# Designing a minibinder for a bacterial DUF2188 domain-containing protein

Target sequence: MEIVEIHSRDFWFKIVEFLQQNWALINVDESHKATIYFISDTSKVFDKITYSSKDEARNALRRNGFRRFAEDKEAQKFIDPPRPPYKIGNHPNGPRSSSGKFWLS

Starting binder: MIEKIIELIEEIKELAKELSKIKPNTPDEEKEFNKLRKEIKEKFDELVELSKDYPDVAEKLEEFRKDKSGAVRYFLENLGEELIEILKKKQQ

Structure prediction before any mutation:
Amino acid sequence: MEIVEIHSRDFWFKIVEFLQQNWALINVDESHKATIYFISDTSKVFDKITYSSKDEARNALRRNGFRRFAEDKEAQKFIDPPRPPYKIGNHPNGPRSSSGKFWLS
Amino acid sequence: MIEKIIELIEEIKELAKELSKIKPNTPDEEKEFNKLRKEIKEKFDELVELSKDYPDVAEKLEEFRKDKSGAVRYFLENLGEELIEILKKKQQ
């Protein structure tokens, strides 16, 4: 089972089903490209998308209904981000896109 | 009838406590976590059905489903007790 090393803990999240969230973390590489890793609430990395910059990755997350966890004080009271290690895996509801159905690039 | 609804709310609270303790690391733990989540959903649907005759309870359950259903701790720490309090007052 392959571990994905993600150093950021600046989580983004979206409520996707009853008692279920999708999470995301952005990793920026040396060429300044930004990869969004999508993480289930059981710590499985089930998708990833790369953008040309961190700002474009953040815009894509907002466009698709993700909220920044650090900015949502109500969510901080009631849900917890998934814990490492983050392992390659499947979403618990089977095959699905990072935003539920359709991703808006 | 109210007493049965209160008992169901208490069952959901206990399952929510169990769910909140699990941080799944293995495939078996993840399977148990998802099974509990499904069981809670089934009991929540039963709660909605039984609560149809109590509009104030039904309204709060619908609000939870729409806005807070991803947050098991919201049910455990806020909604569950609020609903029980409402229902006990109706028994008086």

Every structure and outcome here comes from computation, and none from a laboratory measurement.

## Helix 2 and the loop after helix 3

Q: Do the binder swaps p.Phe33Gln and p.Lys68Gln make the association less stable?

A: Yes, far less stable, by prediction. In the starting design, Phe33 in helix 2 rests on target Thr42, and loop residue Lys68 forms a salt bridge with target Glu74. The variant has no reliable pose. Glutamine offers neither ring nor charge, so either loss could matter.

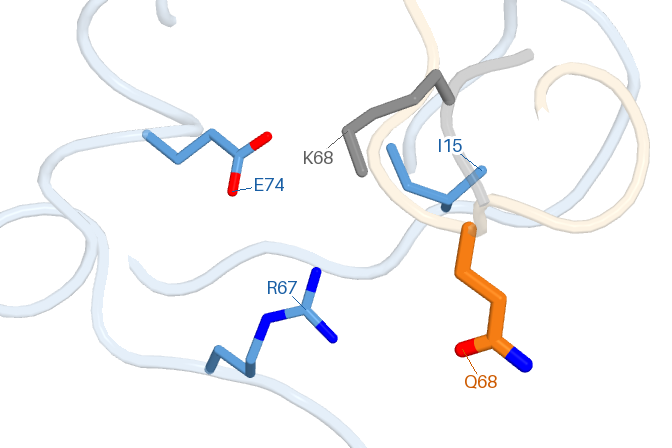
p.Lys68Gln overlaid on the earlier pose near target Arg67 and Glu74, with the old side chain gray, the new one orange and target residues blue. Dashes in these pictures mark polar contacts in a single prediction; the description keeps to bonds found in a majority of the models.

Q: How do p.Arg37Phe and p.Lys41Arg, both in helix 2, affect affinity?

A: Predicted affinity falls steeply. The binder's Arg37 hydrogen-bonds to the backbone of target Leu19 and pairs with target Asp41, while its Lys41 lies against target Phe18. No dependable pose emerges. Arginine keeps lysine's charge, but phenylalanine can make neither polar link, so position 37 is the likelier culprit.

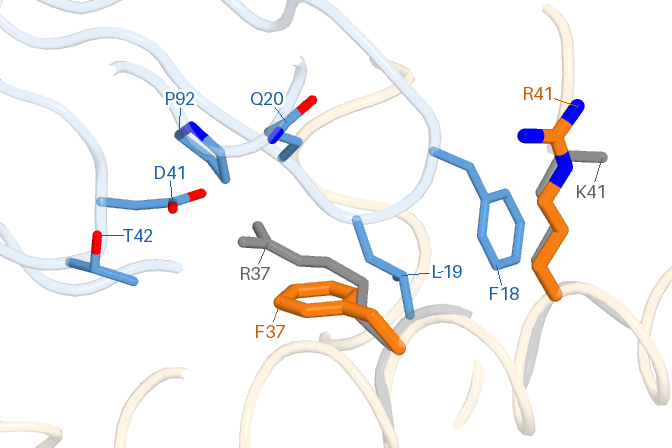
p.Arg37Phe and p.Lys41Arg overlaid on the earlier pose, by target Phe18, Leu19 and Asp41.

Q: Are p.Arg37Ile, p.Phe64Val, p.Gly70Asp and p.Arg73Ile together neutral for binding?

A: No, they are predicted to be very detrimental, and the pose becomes uncertain. The isoleucines cannot keep the salt bridges from Arg37 and helix 4's Arg73 to target Asp41 and Asp80. Valine shortens a helix 3 side chain that touches target Phe18, and aspartate replaces a loop glycine whose backbone bonds to target Gln21. Any of these could contribute.

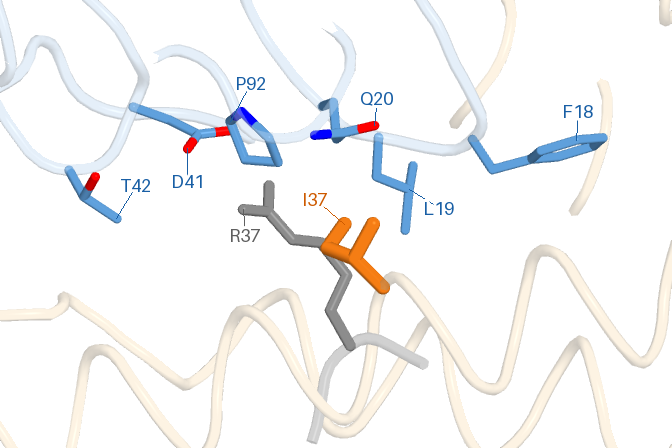
p.Arg37Ile beside target Leu19, Gln20 and Asp41.

Q: Could you tell me whether p.Ser20Ile, p.Asn34Leu, p.Lys41Arg and p.Ser69His improve or spoil binding?

A: They greatly improve predicted binding, and all four enter the incumbent, the best design so far. In helix 2, Leu34 settles against target Pro92, which asparagine only grazed. Arg41 keeps lysine's contact with target Phe18 and adds hydrogen bonds to that residue's backbone and to target Gln20. The binder's Arg65 also reaches Phe18.

In the loop, His69 trades serine's contacts with target Phe18 and Leu19 for light touches around target Ile15 and Glu74. Position 20, in helix 1, makes no lasting contact either way. Leucine's nonpolar surface and arginine's extra hydrogen-bond donors plausibly help, but no swap can be credited alone.

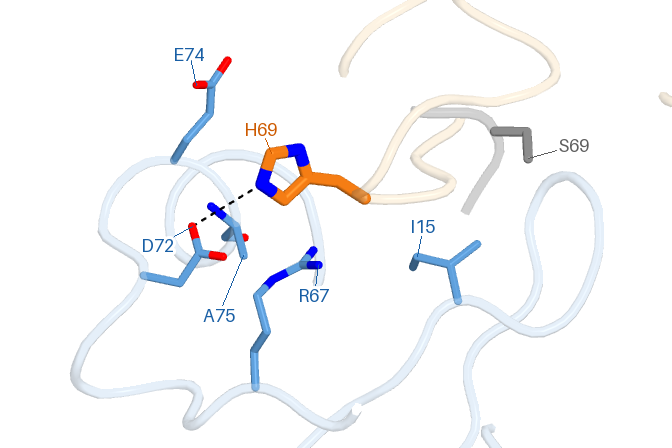
p.Ser69His near target Ile15, Arg67 and Glu74, with the old binder overlaid on the new pose.

## Around target Phe18, Thr42 and Phe78

Q: Do p.Glu30Val, p.Arg41Lys, p.Phe44Arg and p.Arg73Tyr destabilize the complex?

A: Yes, severely in the model, which finds no trustworthy pose. In helix 2, Glu30 bonds to target Thr42 and pairs with target Lys44, while Arg41 and Phe44 both touch target Phe18. Valine cannot make those polar links, and arginine at 44 puts charge into an aromatic contact. Tyrosine at 73 also forfeits the bridge to target Asp80, so the cause is hard to place.

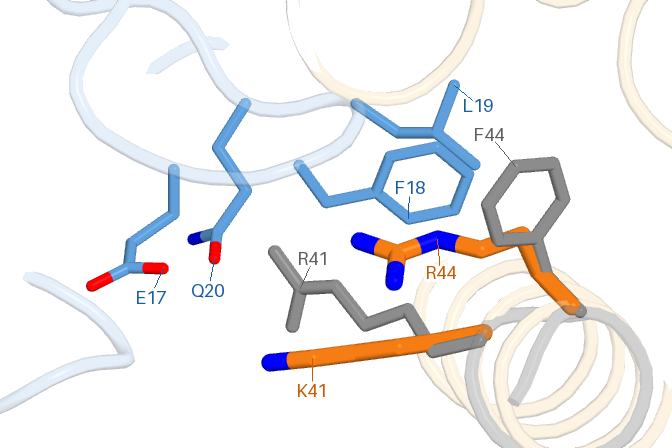
p.Arg41Lys and p.Phe44Arg near target Phe18 and Gln20.

Q: What do p.Ile22Pro, p.Arg41Glu, p.His69Ser and p.Ala71Pro do to affinity?

A: Computed affinity drops sharply, with no clear pose. Glutamate cannot donate Arg41's hydrogen bonds to target Phe18 and Gln20, and position 69 returns to its starting serine. The prolines may distort two binder loops, one at Ile22, which has no stable target contact, and one at Ala71, which touches target Phe78.

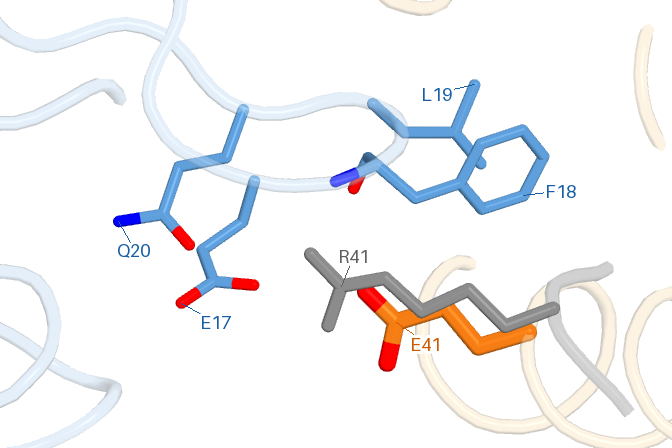
p.Arg41Glu beside target Glu17, Phe18 and Gln20.

Q: Is the combination of p.Pro24Met, p.Leu34Tyr, p.Lys68Arg and p.Ala71Trp neutral?

A: No, it is predicted to do great harm. Met24, in the loop after helix 1, keeps proline's contact with target Thr42, and Tyr34 adds a hydrogen bond there. Position 68 exchanges a backbone hydrogen bond with target Arg67 for a salt bridge with target Glu74. Trp71 spreads beyond target Phe78 onto Ile15, Glu74, Ala75 and Ile79.

Meanwhile, the binder's Arg41 loses its bond to the target Phe18 backbone, and its Lys23 leaves target Asp80 and Arg83. The bulkier residues may shift the fit, and added contacts need not mean a better design.

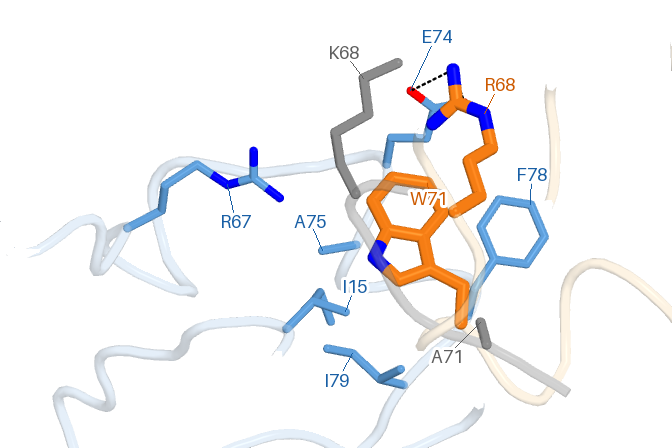
p.Ala71Trp and p.Lys68Arg among target Ile15, Glu74, Phe78 and Ile79.

Q: Would p.Pro24Ser with p.Arg65Asp tend to help or hurt binding?

A: They hurt predicted binding badly and leave the pose unresolved. Pro24 sits against target Thr42, and Arg65 in helix 3 against target Phe18. Serine may loosen the binder's loop, while short, acidic aspartate is a poor substitute for a long side chain lying on a ring.

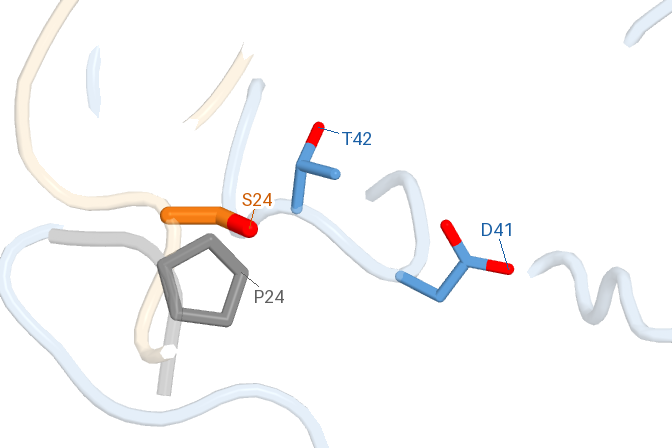
p.Pro24Ser beside target Asp41 and Thr42.

Q: Is the association less stable with p.Pro24Glu, p.Leu34Lys, p.Arg37Asn and p.Phe64Tyr?

A: Yes, much less so in the prediction, and no firm pose is found. Charges replace the nonpolar residues touching target Thr42 and Pro92. Asparagine cannot form Arg37's salt bridge with target Asp41, and tyrosine brings a hydroxyl to the ring lying on target Phe18 and Leu19. Their separate costs are unknown.

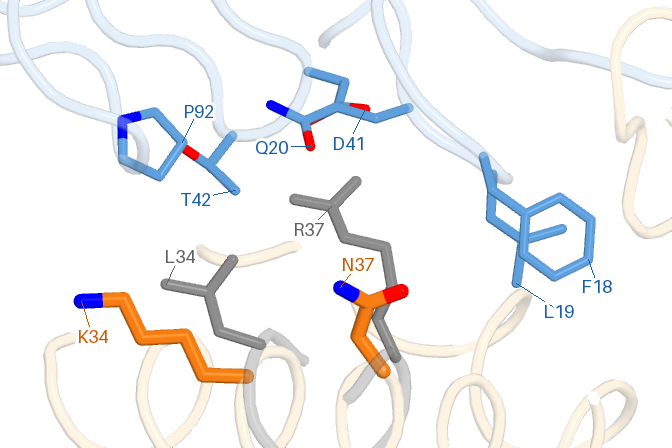
p.Arg37Asn and p.Leu34Lys overlaid on the earlier pose, near target Asp41 and Pro92.

Q: How does affinity respond to p.Lys13Met, p.Thr26Glu, p.Phe64Ile and p.Ala71Gly?

A: There is no discernible predicted effect, and the incumbent stays. Positions 13 (helix 1) and 26 (loop) make no persistent target contact before or after. The smaller Ile64 and Gly71 only brush target Phe18 and Phe78, respectively. The binder's Asn25 and Arg73 gain bonds to the target backbone, while its Lys23 loses the bridge to target Asp80. Either the trimmed packing matters little or the gains offset it.

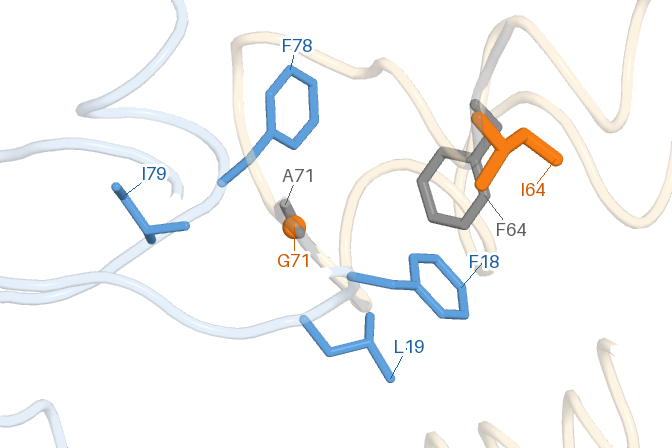
p.Ala71Gly and p.Phe64Ile near target Phe18, Leu19 and Phe78.

## Charged and polar side chains of helices 2 and 4

Q: Are p.Glu30Lys and p.Arg73His neutral as a pair?

A: No, they are highly detrimental in the model, and the pose is in doubt. Lysine at 30 would face target Lys44 with a like charge where glutamate forms a salt bridge. Histidine, shorter and mostly uncharged, probably cannot match Arg73's pairing with target Asp80.

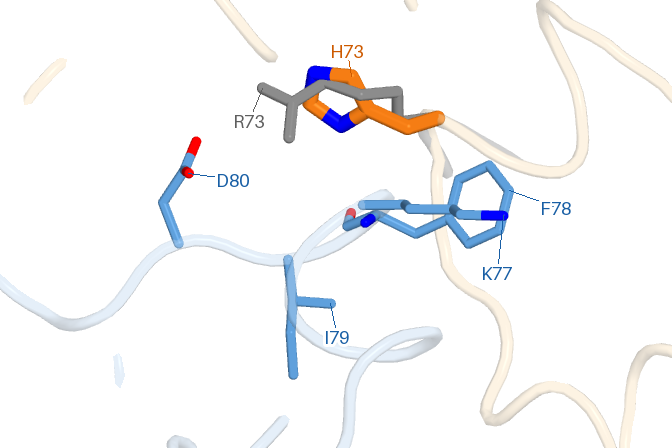
p.Arg73His overlaid on the earlier pose, near target Phe78 and Asp80.

Q: Do p.Arg41Ala and p.His69Asn tend to improve or spoil binding?

A: They are expected to spoil it considerably. Ala41 still touches target Phe18 but loses arginine's hydrogen bonds, and Asn69 leans on target Ile15, which histidine skimmed. The binder's Arg37 also loses its bond to the target Leu19 backbone, and its Arg65 leaves target Phe18. Arg41 may therefore help hold its neighbours in place, though the loop swap could share the blame.

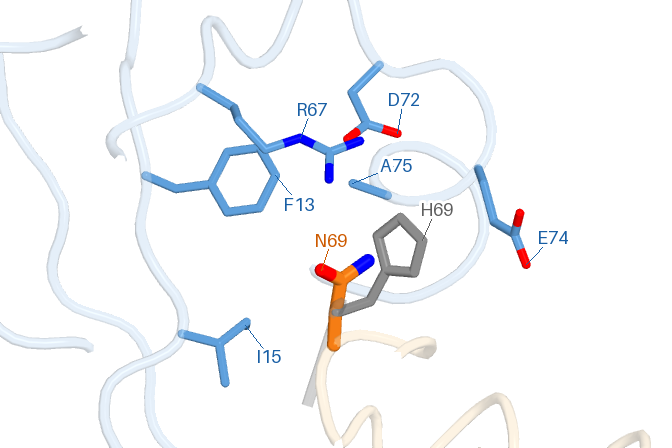
p.His69Asn near target Ile15, Arg67 and Glu74.

Q: Do p.Phe33Tyr, p.Arg37Lys, p.Asp67Glu and p.Arg73Lys make the complex less stable?

A: Yes, predicted stability falls a long way. Both lysines keep the arginines' salt bridges, Tyr33 adds a hydrogen bond to target Asp41, and loop position 67 loses only a faint touch on target Ile15. These contacts hardly explain the drop. It may instead reflect the binder's Arg41 giving up its Phe18 packing and Gln20 bond to lie on target Glu17.

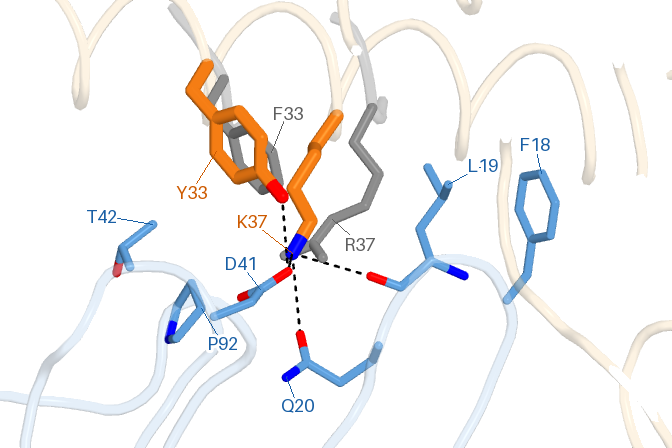
p.Arg37Lys and p.Phe33Tyr beside target Leu19, Gln20 and Asp41.

Q: What is the effect of p.Arg41Leu and p.Asn78Tyr on affinity?

A: Modelled affinity decreases greatly. Leu41 lies against target Phe18 and Leu19 but makes no side-chain hydrogen bonds. In helix 4, the binder's Tyr78 packs against target Phe78, which asparagine scarcely reached. As with alanine at 41, nonpolar contact seems unable to replace arginine's bonds, although neither swap is tested alone.

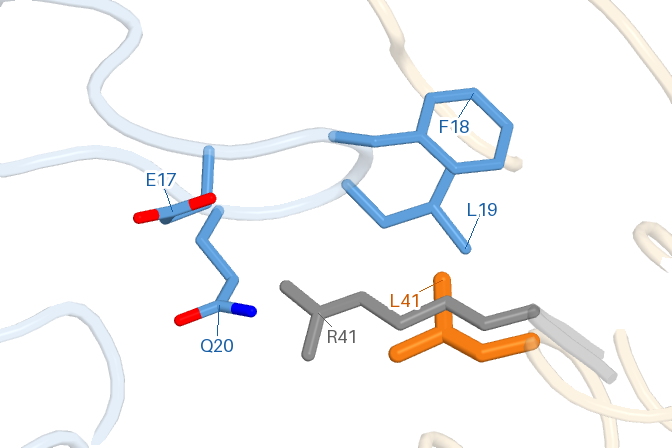
p.Arg41Leu near target Phe18, Leu19 and Gln20.

## The binder's loops and their neighbours

Q: Are the binder swaps p.Leu19Gln and p.Thr26Glu neutral for binding?

A: No, they are predicted to be beneficial, and both join the incumbent. Position 19, in helix 1, has no regular target contact before or after. Glu26 forms a salt bridge with target Lys87 where threonine had no steady partner. The binder's Asn25 gains hydrogen bonds with target Lys44 and Pro85, though its Lys23 loses the bridge to target Asp80.

Better anchoring of this loop is a plausible cause. However, the same glutamate makes no bridge in the earlier round with p.Phe64Ile, so its value may depend on context.

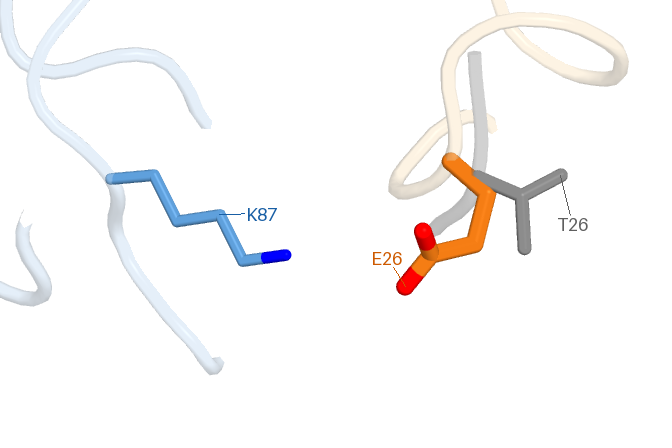
p.Thr26Glu beside target Lys87.

Q: Could you say whether p.Asn25Pro, p.Phe33Met, p.Gly70Ala and p.Val72Trp improve or spoil binding?

A: They spoil predicted binding severely, leaving no credible pose. Proline cannot reproduce Asn25's hydrogen bonds with target Ser43, Lys44, Arg83 and Pro85, and methionine removes the ring on target Thr42. Gly70 and helix 4's Val72 only skim target Leu19, but larger residues might crowd it.

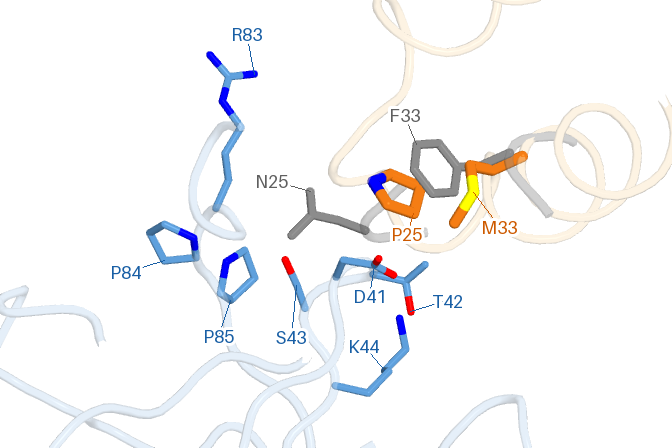
p.Asn25Pro and p.Phe33Met overlaid on the earlier pose, near target Thr42, Ser43 and Pro85.

Q: Do p.Ile40Thr and p.Ala71Arg weaken the association?

A: Yes, greatly, according to the prediction. Thr40 in helix 2 keeps isoleucine's contact with target Leu19, but is smaller and more polar. Arg71 extends from target Phe78 to Ile79, bringing charge to a nonpolar patch. Both may be poor chemical matches, and the binder's Asn25 also loses its bonds with target Lys44 and Pro85.

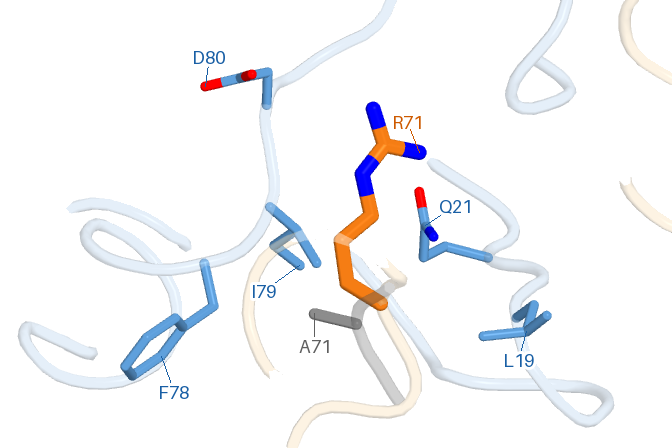
p.Ala71Arg near target Phe78, Ile79 and Asp80.

## What this target wants

The best design carries p.Leu19Gln, p.Ser20Ile, p.Thr26Glu, p.Asn34Leu, p.Lys41Arg and p.Ser69His. Its predicted binding is far better than the starting design's, and its modelled interface is confident.

Final binder: MIEKIIELIEEIKELAKEQIKIKPNEPDEEKEFLKLRKEIREKFDELVELSKDYPDVAEKLEEFRKDKHGAVRYFLENLGEELIEILKKKQQ

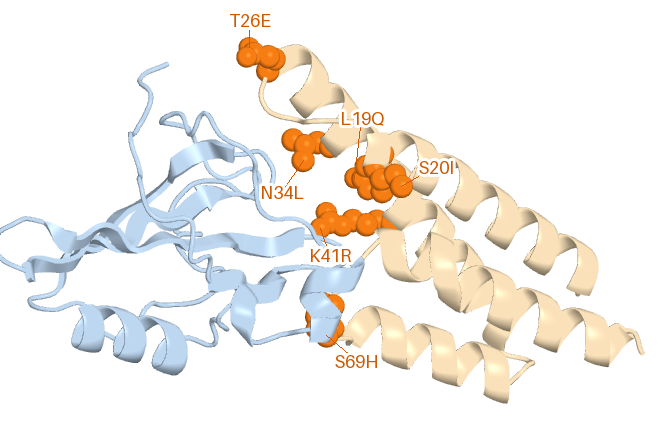
The final complex, with the target pale blue, the binder pale orange and side chains that differ from the start as orange spheres.

Since swaps always come in groups, preferences at single positions are inferences. The predictions favor arginine at binder positions 37 and 41, bonding to the backbone of target Leu19 and Phe18, with Arg37 also pairing with target Asp41. The binder's Ile40, Phe44, Phe64 and Arg65 pack around the same Phe18–Leu19 patch, although a variant with isoleucine at 64 holds level.

Around that centre, they favor matched charges: binder Glu30 with target Lys44, Arg73 with target Asp80, and Glu26 with target Lys87. Binder Asn25 supplies hydrogen bonds, Pro24 and Phe33 cover target Thr42, and Leu34 covers target Pro92. In the final model, binder His69 packs on target Phe13, Glu74 and Ala75 and bonds to target Asp72. Beside target Phe78, position 71 seems best kept small, as alanine or glycine.

The predictions argue against reversing these charges, replacing Arg37, Arg41 or Arg73, adding prolines to the loops, and adding bulk merely to gain contacts.